# Binding a Brassica RNase H type-1 domain

A phenylalanine stands out from one strand of our target, an RNase H type-1 domain-containing protein from Brassica. Hydrophobic side chains lie along the strands beside it, and the flanking helices carry lysines.

The target sequence: MLCYVDGAWDAITRNCGTDGIFSGEGSRAYPDPISDSRRFVSSALMAECLAIRSAVMYAASLNIKSLVILSDSQSLVKLLKERGSVPALFGILFDIYHFSLLFDVIFFSYVPCLSNVMADSVAKLALSLLNLTSSNGV

The starting design, a 69-residue minibinder: SYGEVKLTKEEAEIFMVIYVSNMRYLREEGSKMSKEDREDMIEDIEIMFIILKGYFSEEEIEDFVEENL

Modelled complex:
Amino acid sequence: MLCYVDGAWDAITRNCGTDGIFSGEGSRAYPDPISDSRRFVSSALMAECLAIRSAVMYAASLNIKSLVILSDSQSLVKLLKERGSVPALFGILFDIYHFSLLFDVIFFSYVPCLSNVMADSVAKLALSLLNLTSSNGV
Amino acid sequence: SYGEVKLTKEEAEIFMVIYVSNMRYLREEGSKMSKEDREDMIEDIEIMFIILKGYFSEEEIEDFVEENL
Repeated sequence: MLCYVDGAWDAITRNCGTDGIFSGEGSRAYPDPISDSRRFVSSALMAECLAIRSAVMYAASLNIKSLVILSDSQSLVKLLKERGSVPALFGILFDIYHFSLLFDVIFFSYVPCLSNVMADSVAKLALSLLNLTSSNGV
Repeated sequence: SYGEVKLTKEEAEIFMVIYVSNMRYLREEGSKMSKEDREDMIEDIEIMFIILKGYFSEEEIEDFVEENL
């Protein structure tokens, strides 16, 4: 199961929006998108971490056993892969690590420019798979 | 353990596009990254390749990279 996450943060209001999209498309076989908002969020990093927690907890609640989280935050993905902690994120990270134990496998993947990749993937893959099936012939 | 990642065929196809996009980003932006960040990204790309081998032959992956990188 792939899940794209995004945490948007407003430095003036200190509000955030968190999104999670389970893909690969709007199929009935995939979970519904998740979306939430939250007040008193201290940073963009915290907003992204909250988005990941929401996705992990929701996927765990659906008994999903194999999960790949896609995030555009390299520092957060690195922290999660190392099972690290920082004081500002302690409670959020604790929840992520706790619920991660319910999966057979969980992988955190850094994807720079995640929104651009999501838009481009359908066109390039369709063209290349058509070429592969034509040229490799069976 | 990474070979235990379970994707649908459709998800694996999307993951292949993500794999190539990350390789392209490393090629184009890698000189602006710290050494540590580049090494982390290389490691992630290697892990993504291991996952993709569960769904595509190495030749299929190499052909897709060659056409799109």

All structures and binding effects here come from prediction, and none from measurement.

That phenylalanine, the target's Phe107, meets the binder's opening loop and second helix. The binder's first helix runs from the target's Leu2 toward its Pro112. Each step mutates the working design, the best binder so far, and is compared with it. Mutated residues always belong to the binder, and their contact partners to the target.

## The opening loop and the edges of the site

We begin with phenylalanine in place of Tyr2, leucine in place of Glu11 and tryptophan in place of Asn22. The predicted verdict is greatly reduced binding. Tyr2 rested on Phe107, while Glu11 and Asn22 hydrogen-bonded to the target backbone at Leu2 and Tyr110. The variant has no reliable pose. Leucine cannot make Glu11's bond and tryptophan may be too bulky, but we cannot separate these effects.

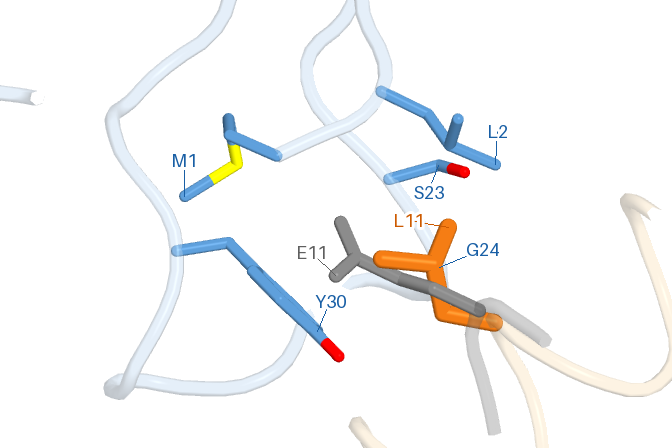
Leucine in place of Glu11, overlaid on the earlier pose near target Met1, Leu2 and Ser23, with the old side chain gray, the new one orange and target residues blue. In every panel, a dashed line is a polar contact in that particular model; some don't hold up in repeat predictions, and the text doesn't count them.

The next variant has threonine in place of Ser1, isoleucine in place of Glu43 and serine in place of Asp44. We drop it, as it is predicted to bind far worse. Ser1 and Glu43 only grazed the target, whereas Asp44 formed a salt bridge with Lys81. Losing that charge pair is a plausible cause, though no convincing complex emerges to confirm it.

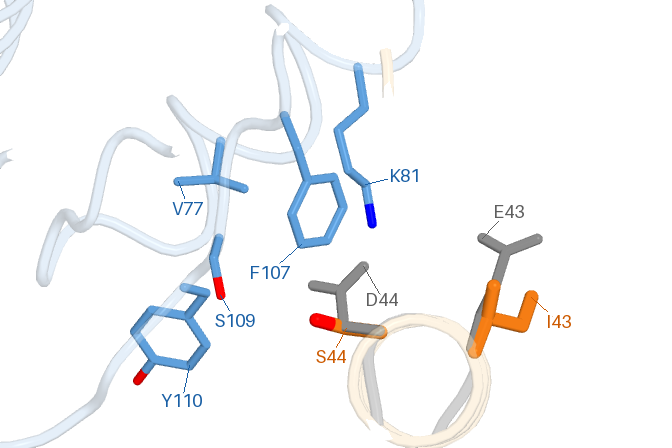
Serine in place of Asp44 and isoleucine in place of Glu43, overlaid on the earlier pose near target Lys81, Phe107 and Ser109.

With glutamate in place of Lys6 and serine in place of Leu7, predicted affinity is sharply diminished. Lys6 bonded to Met1 and Ser66 through its backbone, and Leu7 lay against Leu2. The variant's placement is uncertain. Reversing a charge while removing a hydrophobic side chain may unsettle the loop.

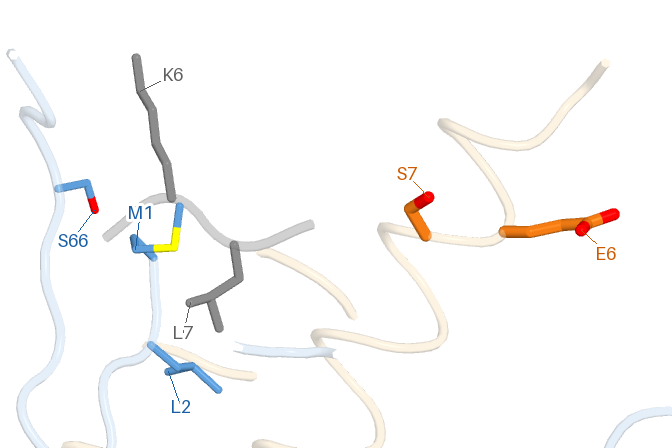
Serine in place of Leu7 and glutamate in place of Lys6, overlaid on the earlier pose near target Met1, Leu2 and Ser66.

In the calculations, arginine in place of Lys6 together with phenylalanine in place of Ile51 weakens binding. Lys6 lay against Ser66 and Ile51 against Phe107, and the variant again lacks a trustworthy pose. Both replacements keep their chemical character but add bulk, so crowding is possible at either spot.

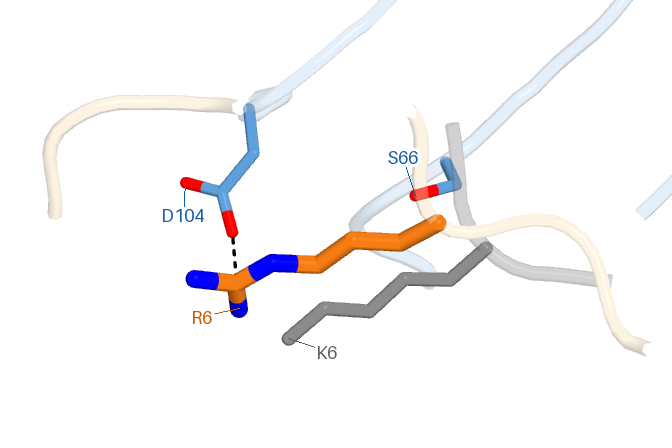
Arginine in place of Lys6, near target Ser66 and Asp104.

If we put methionine in place of Leu7, aspartate in place of Glu11 and tyrosine in place of Phe64, binding is expected to go down. Leu7 and Glu11 both touched Leu2, and Phe64 touched Ser128. The new contacts cannot be read with confidence. Aspartate may be too short to reach Leu2's backbone, although the other mutations could contribute.

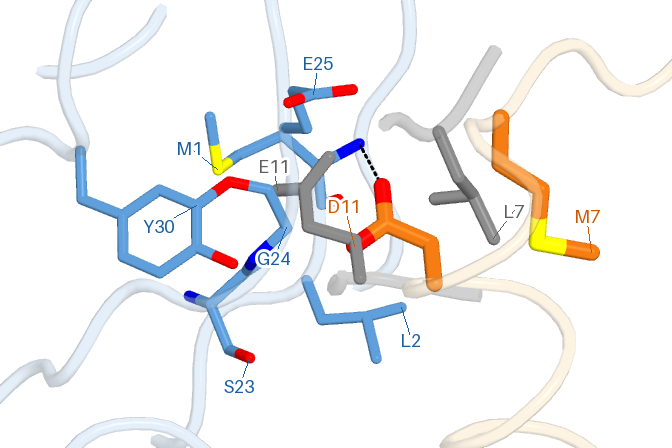
Aspartate in place of Glu11 and methionine in place of Leu7, near target Met1, Leu2 and Ser23.

## The hydrophobic middle

For valine in place of Ile47, the computed verdict is essentially unchanged binding. Valine still meets Phe107, suggesting that a smaller branched side chain suffices, though the binder's Val5 loses touch with Val105. We keep isoleucine.

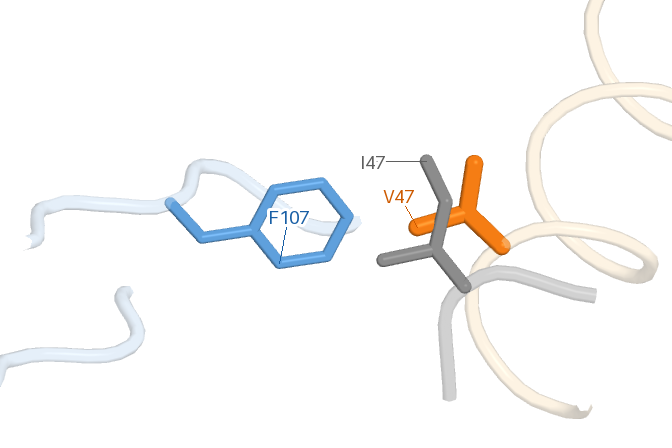
Valine in place of Ile47, beside target Phe107.

The variant with tyrosine in place of Phe15 and arginine in place of Ile18 is a drop, predicted to bind much more weakly. Phe15 touched Leu2, and Ile18 nestled among Leu70, Val111 and Val117. No dependable pose remains. Burying a charge among hydrophobic residues is costly, which makes arginine the likelier cause, but it is not tested alone.

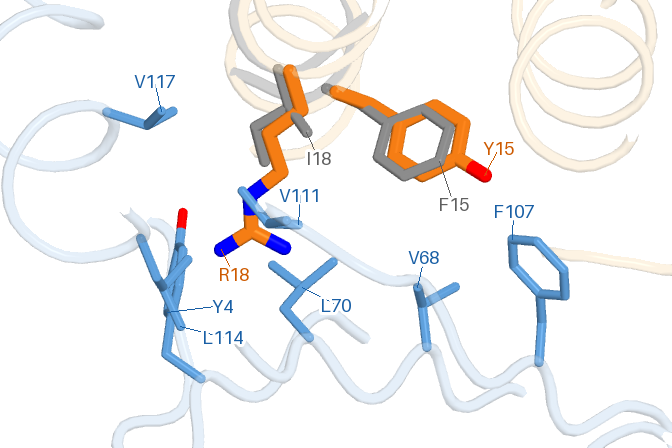
Arginine in place of Ile18 and tyrosine in place of Phe15, overlaid on the earlier pose near target Val68, Leu70, Val111 and Val117.

With tryptophan in place of Met41, modelled affinity falls. Methionine fitted against Tyr110 and Pro112, while the variant cannot be placed reliably. A rigid double ring probably suits this space less well than a flexible chain. The working design is still the starting sequence.

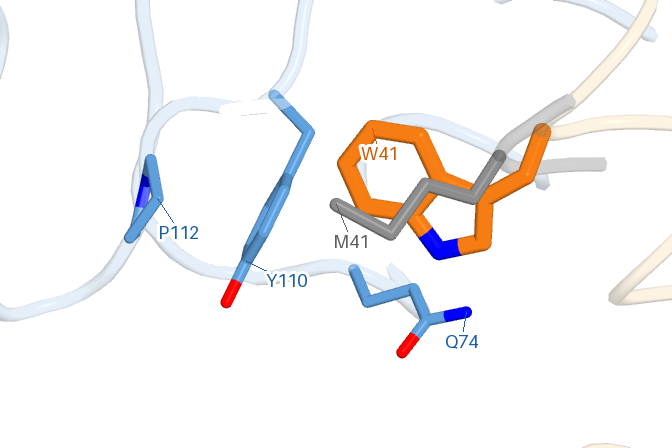
Tryptophan in place of Met41, near target Gln74, Tyr110 and Pro112.

## Along the first helix

Our calculations predict that arginine in place of Glu10 strengthens binding. Glutamate only brushed Tyr30, whereas arginine forms a salt bridge with Asp19, so charge complementarity probably helps. The binder's Ile14 also gains contact with Met118, while its Leu7 leaves Leu2. Arg10 joins the working design.

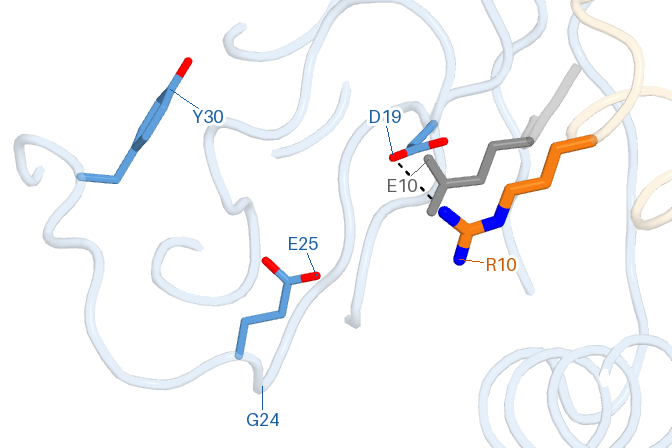
Arginine in place of Glu10, near target Asp19, Glu25 and Tyr30.

If glutamate goes in place of Val17, binding is expected to fall steeply. Valine sat against Ser121, and glutamate yields no credible pose. Its charge may be poorly accommodated in a close contact near the target's Asp120. Valine stays.

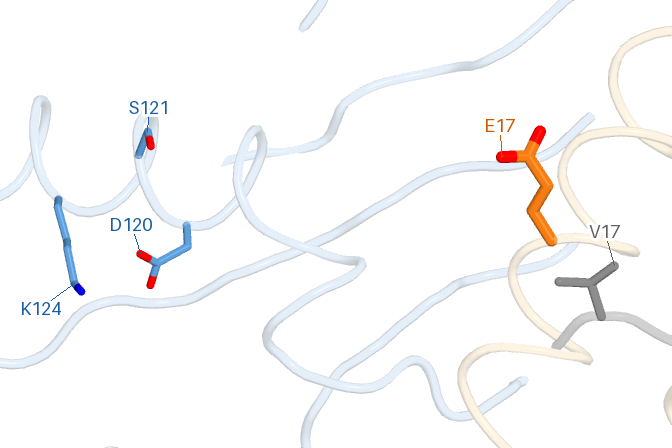
Glutamate in place of Val17, near target Asp120, Ser121 and Lys124.

For glutamate in place of Lys9 and leucine in place of Asn22, the predicted verdict is greatly improved binding. Position 9 has no stable partner before or after. Position 22 trades its hydrogen bond to Tyr110's backbone for hydrophobic contact with Val111.

The second helix adjusts too: the binder's Asp44 bonds to Ser109, its Met48 reaches Phe107, and its Asp37 exchanges Gln74 for a salt bridge with Lys78. Leucine plausibly suits this nonpolar patch, but the mutations share the credit, and both are carried forward.

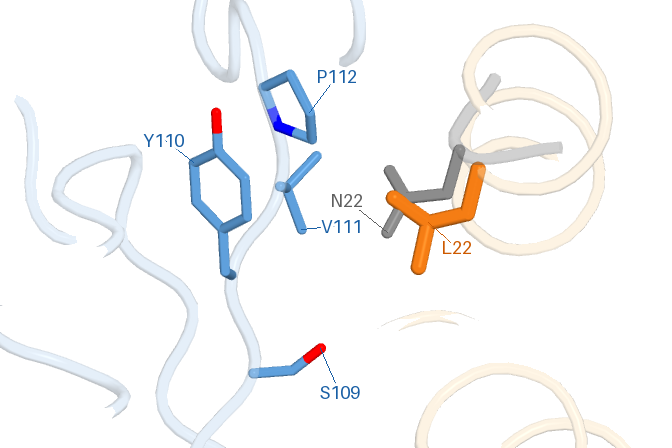
Leucine in place of Asn22, near target Tyr110, Val111 and Pro112.

Next comes the variant with phenylalanine in place of Tyr2, asparagine in place of Val17 and tyrosine in place of Ser21. It is a keeper, predicted to bind better. Ser21 touched only Val117, while tyrosine also covers Val111 and Pro112 and hydrogen-bonds to Pro112's backbone. That wider coverage may explain the gain, though no variant isolates it.

Phe2 retains Phe107 but loses Val105, Asn17 retains Ser121 but loses Lys124, and the binder's Asp37 lets go of Lys78. Position 17 evidently can accept a small neutral polar residue, and Phe2 is unlikely to explain our first step alone. All three mutations stay.

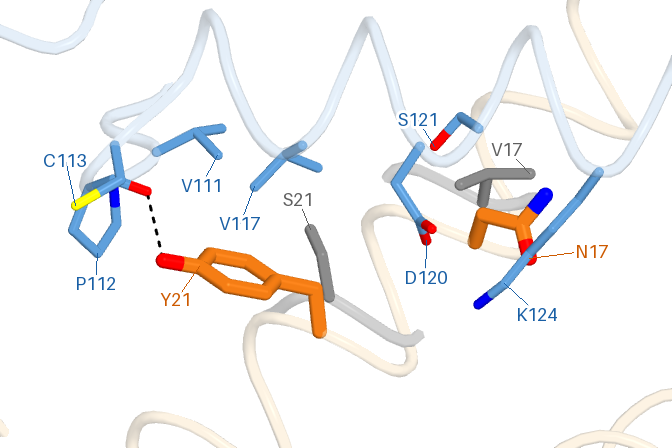
Tyrosine in place of Ser21 and asparagine in place of Val17, near target Val111, Pro112, Val117 and Ser121.

With asparagine in place of Ile14 and methionine in place of Ile47, computed affinity is greatly diminished. Ile14 packed against Leu2, Met118 and Ser121, whereas asparagine only skims its surroundings. Met47 still touches Phe107, but the binder's Asp44 and Met48 no longer do. Lost hydrophobic packing at position 14 is a likely cause, and disruption around Phe107 may add to it.

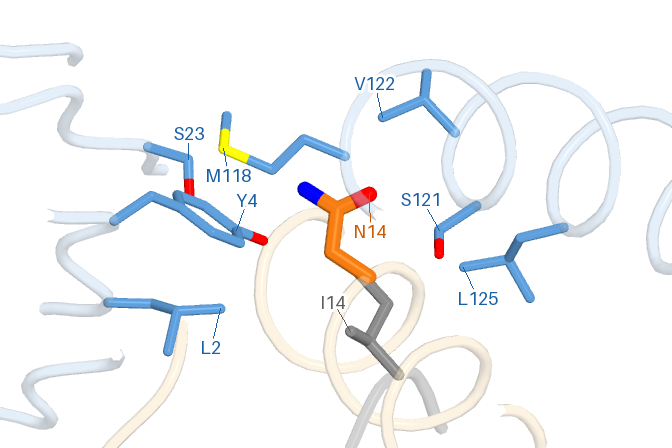
Asparagine in place of Ile14, near target Leu2, Met118, Ser121 and Leu125.

## The target's strands

In the models, leucine in place of Phe15, glutamate in place of Ile50 and histidine in place of Tyr55 together strengthen binding. Leucine touches Leu2 more lightly than phenylalanine did, and positions 50 and 55 make no lasting target contact in either form.

Elsewhere, the binder's Val5, Leu7 and Glu11 gain contacts with Ser66, Met1 and Gly17, respectively. Its Lys6 loses its backbone hydrogen bonds, and its Glu36 loses a salt bridge with Lys78. These contacts do not clearly explain the gain. All three mutations enter the working design.

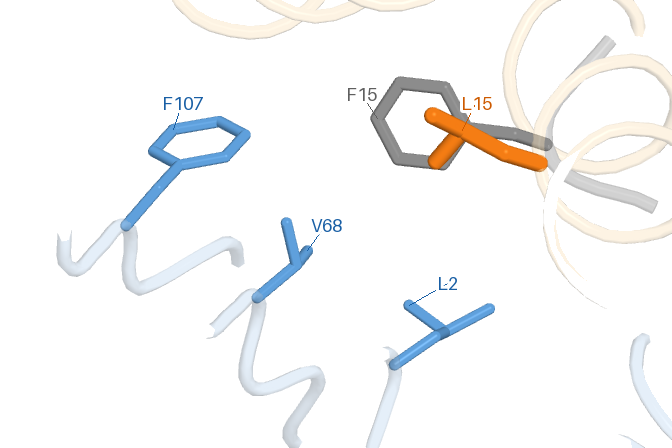
Leucine in place of Phe15, near target Leu2, Val68 and Phe107.

If we put methionine in place of both Phe2 and Leu15, binding is expected to stay about flat. Phe2 touches both Val105 and Phe107 in the current model, and methionine keeps only Val105. Met15 reaches Val68, while the binder's Leu7 and Ile51 lose Met1 and Phe107, respectively. Gains and losses may cancel, and we keep neither mutation.

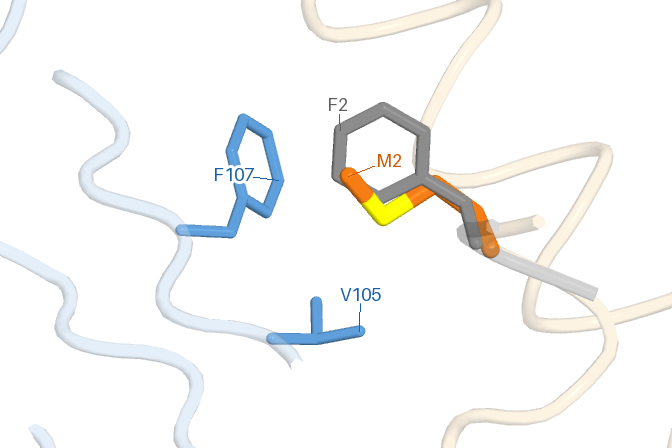
Methionine in place of Phe2, near target Val105 and Phe107.

For leucine in place of Ser1, the predicted verdict is about the same binding. Leucine settles on Val105, which serine only brushed, but contact at a mobile chain end may be worth little. Serine stays.

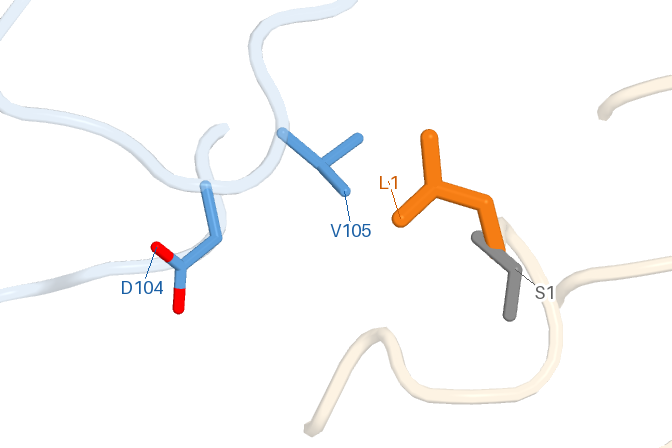
Leucine in place of Ser1, near target Asp104 and Val105.

## The whole interface

The best design carries Phe2, Glu9, Arg10, Leu15, Asn17, Tyr21, Leu22, Glu50 and His55. It has a confidently modelled interface and is predicted to bind far better than the start.

Its sequence: SFGEVKLTEREAEILMNIYVYLMRYLREEGSKMSKEDREDMIEDIEIMFEILKGHFSEEEIEDFVEENL

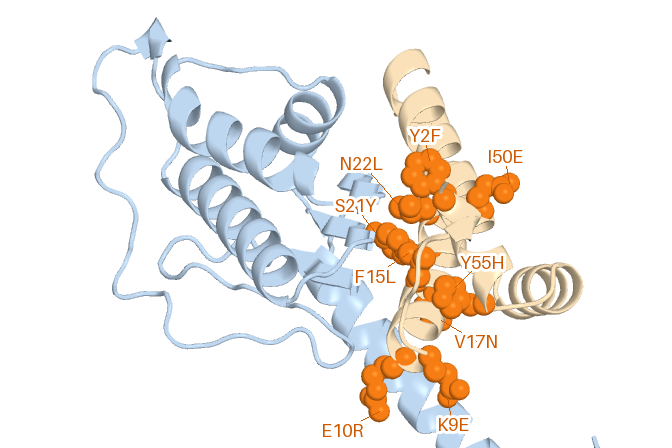
The final complex, with the target pale blue, the binder pale orange and side chains that differ from the start as orange spheres.

The predictions favor a hydrophobic cluster around the target's Phe107, supplied by binder Phe2, Ile47, Met48 and Ile51. They also favor nonpolar side chains at binder positions 14, 18 and 22, covering the target's Leu2, Met118 and Val111. Binder Tyr21 and a flexible Met41 suit the target's Pro112.

Polar groups are favored where they have partners: binder Glu11 at the backbone of target Leu2, and binder Asp37 and Asp44 at target Lys78 and Lys81. Binder Arg10 is favored too, although its bridge to Asp19 is not among the final design's contacts.

The clearest things to avoid, by these predictions, are glutamate at binder position 17 and tryptophan at 41. Combined mutations argue, less directly, against polar residues at 14, positive charge at 18, and replacing Glu11 or Asp44.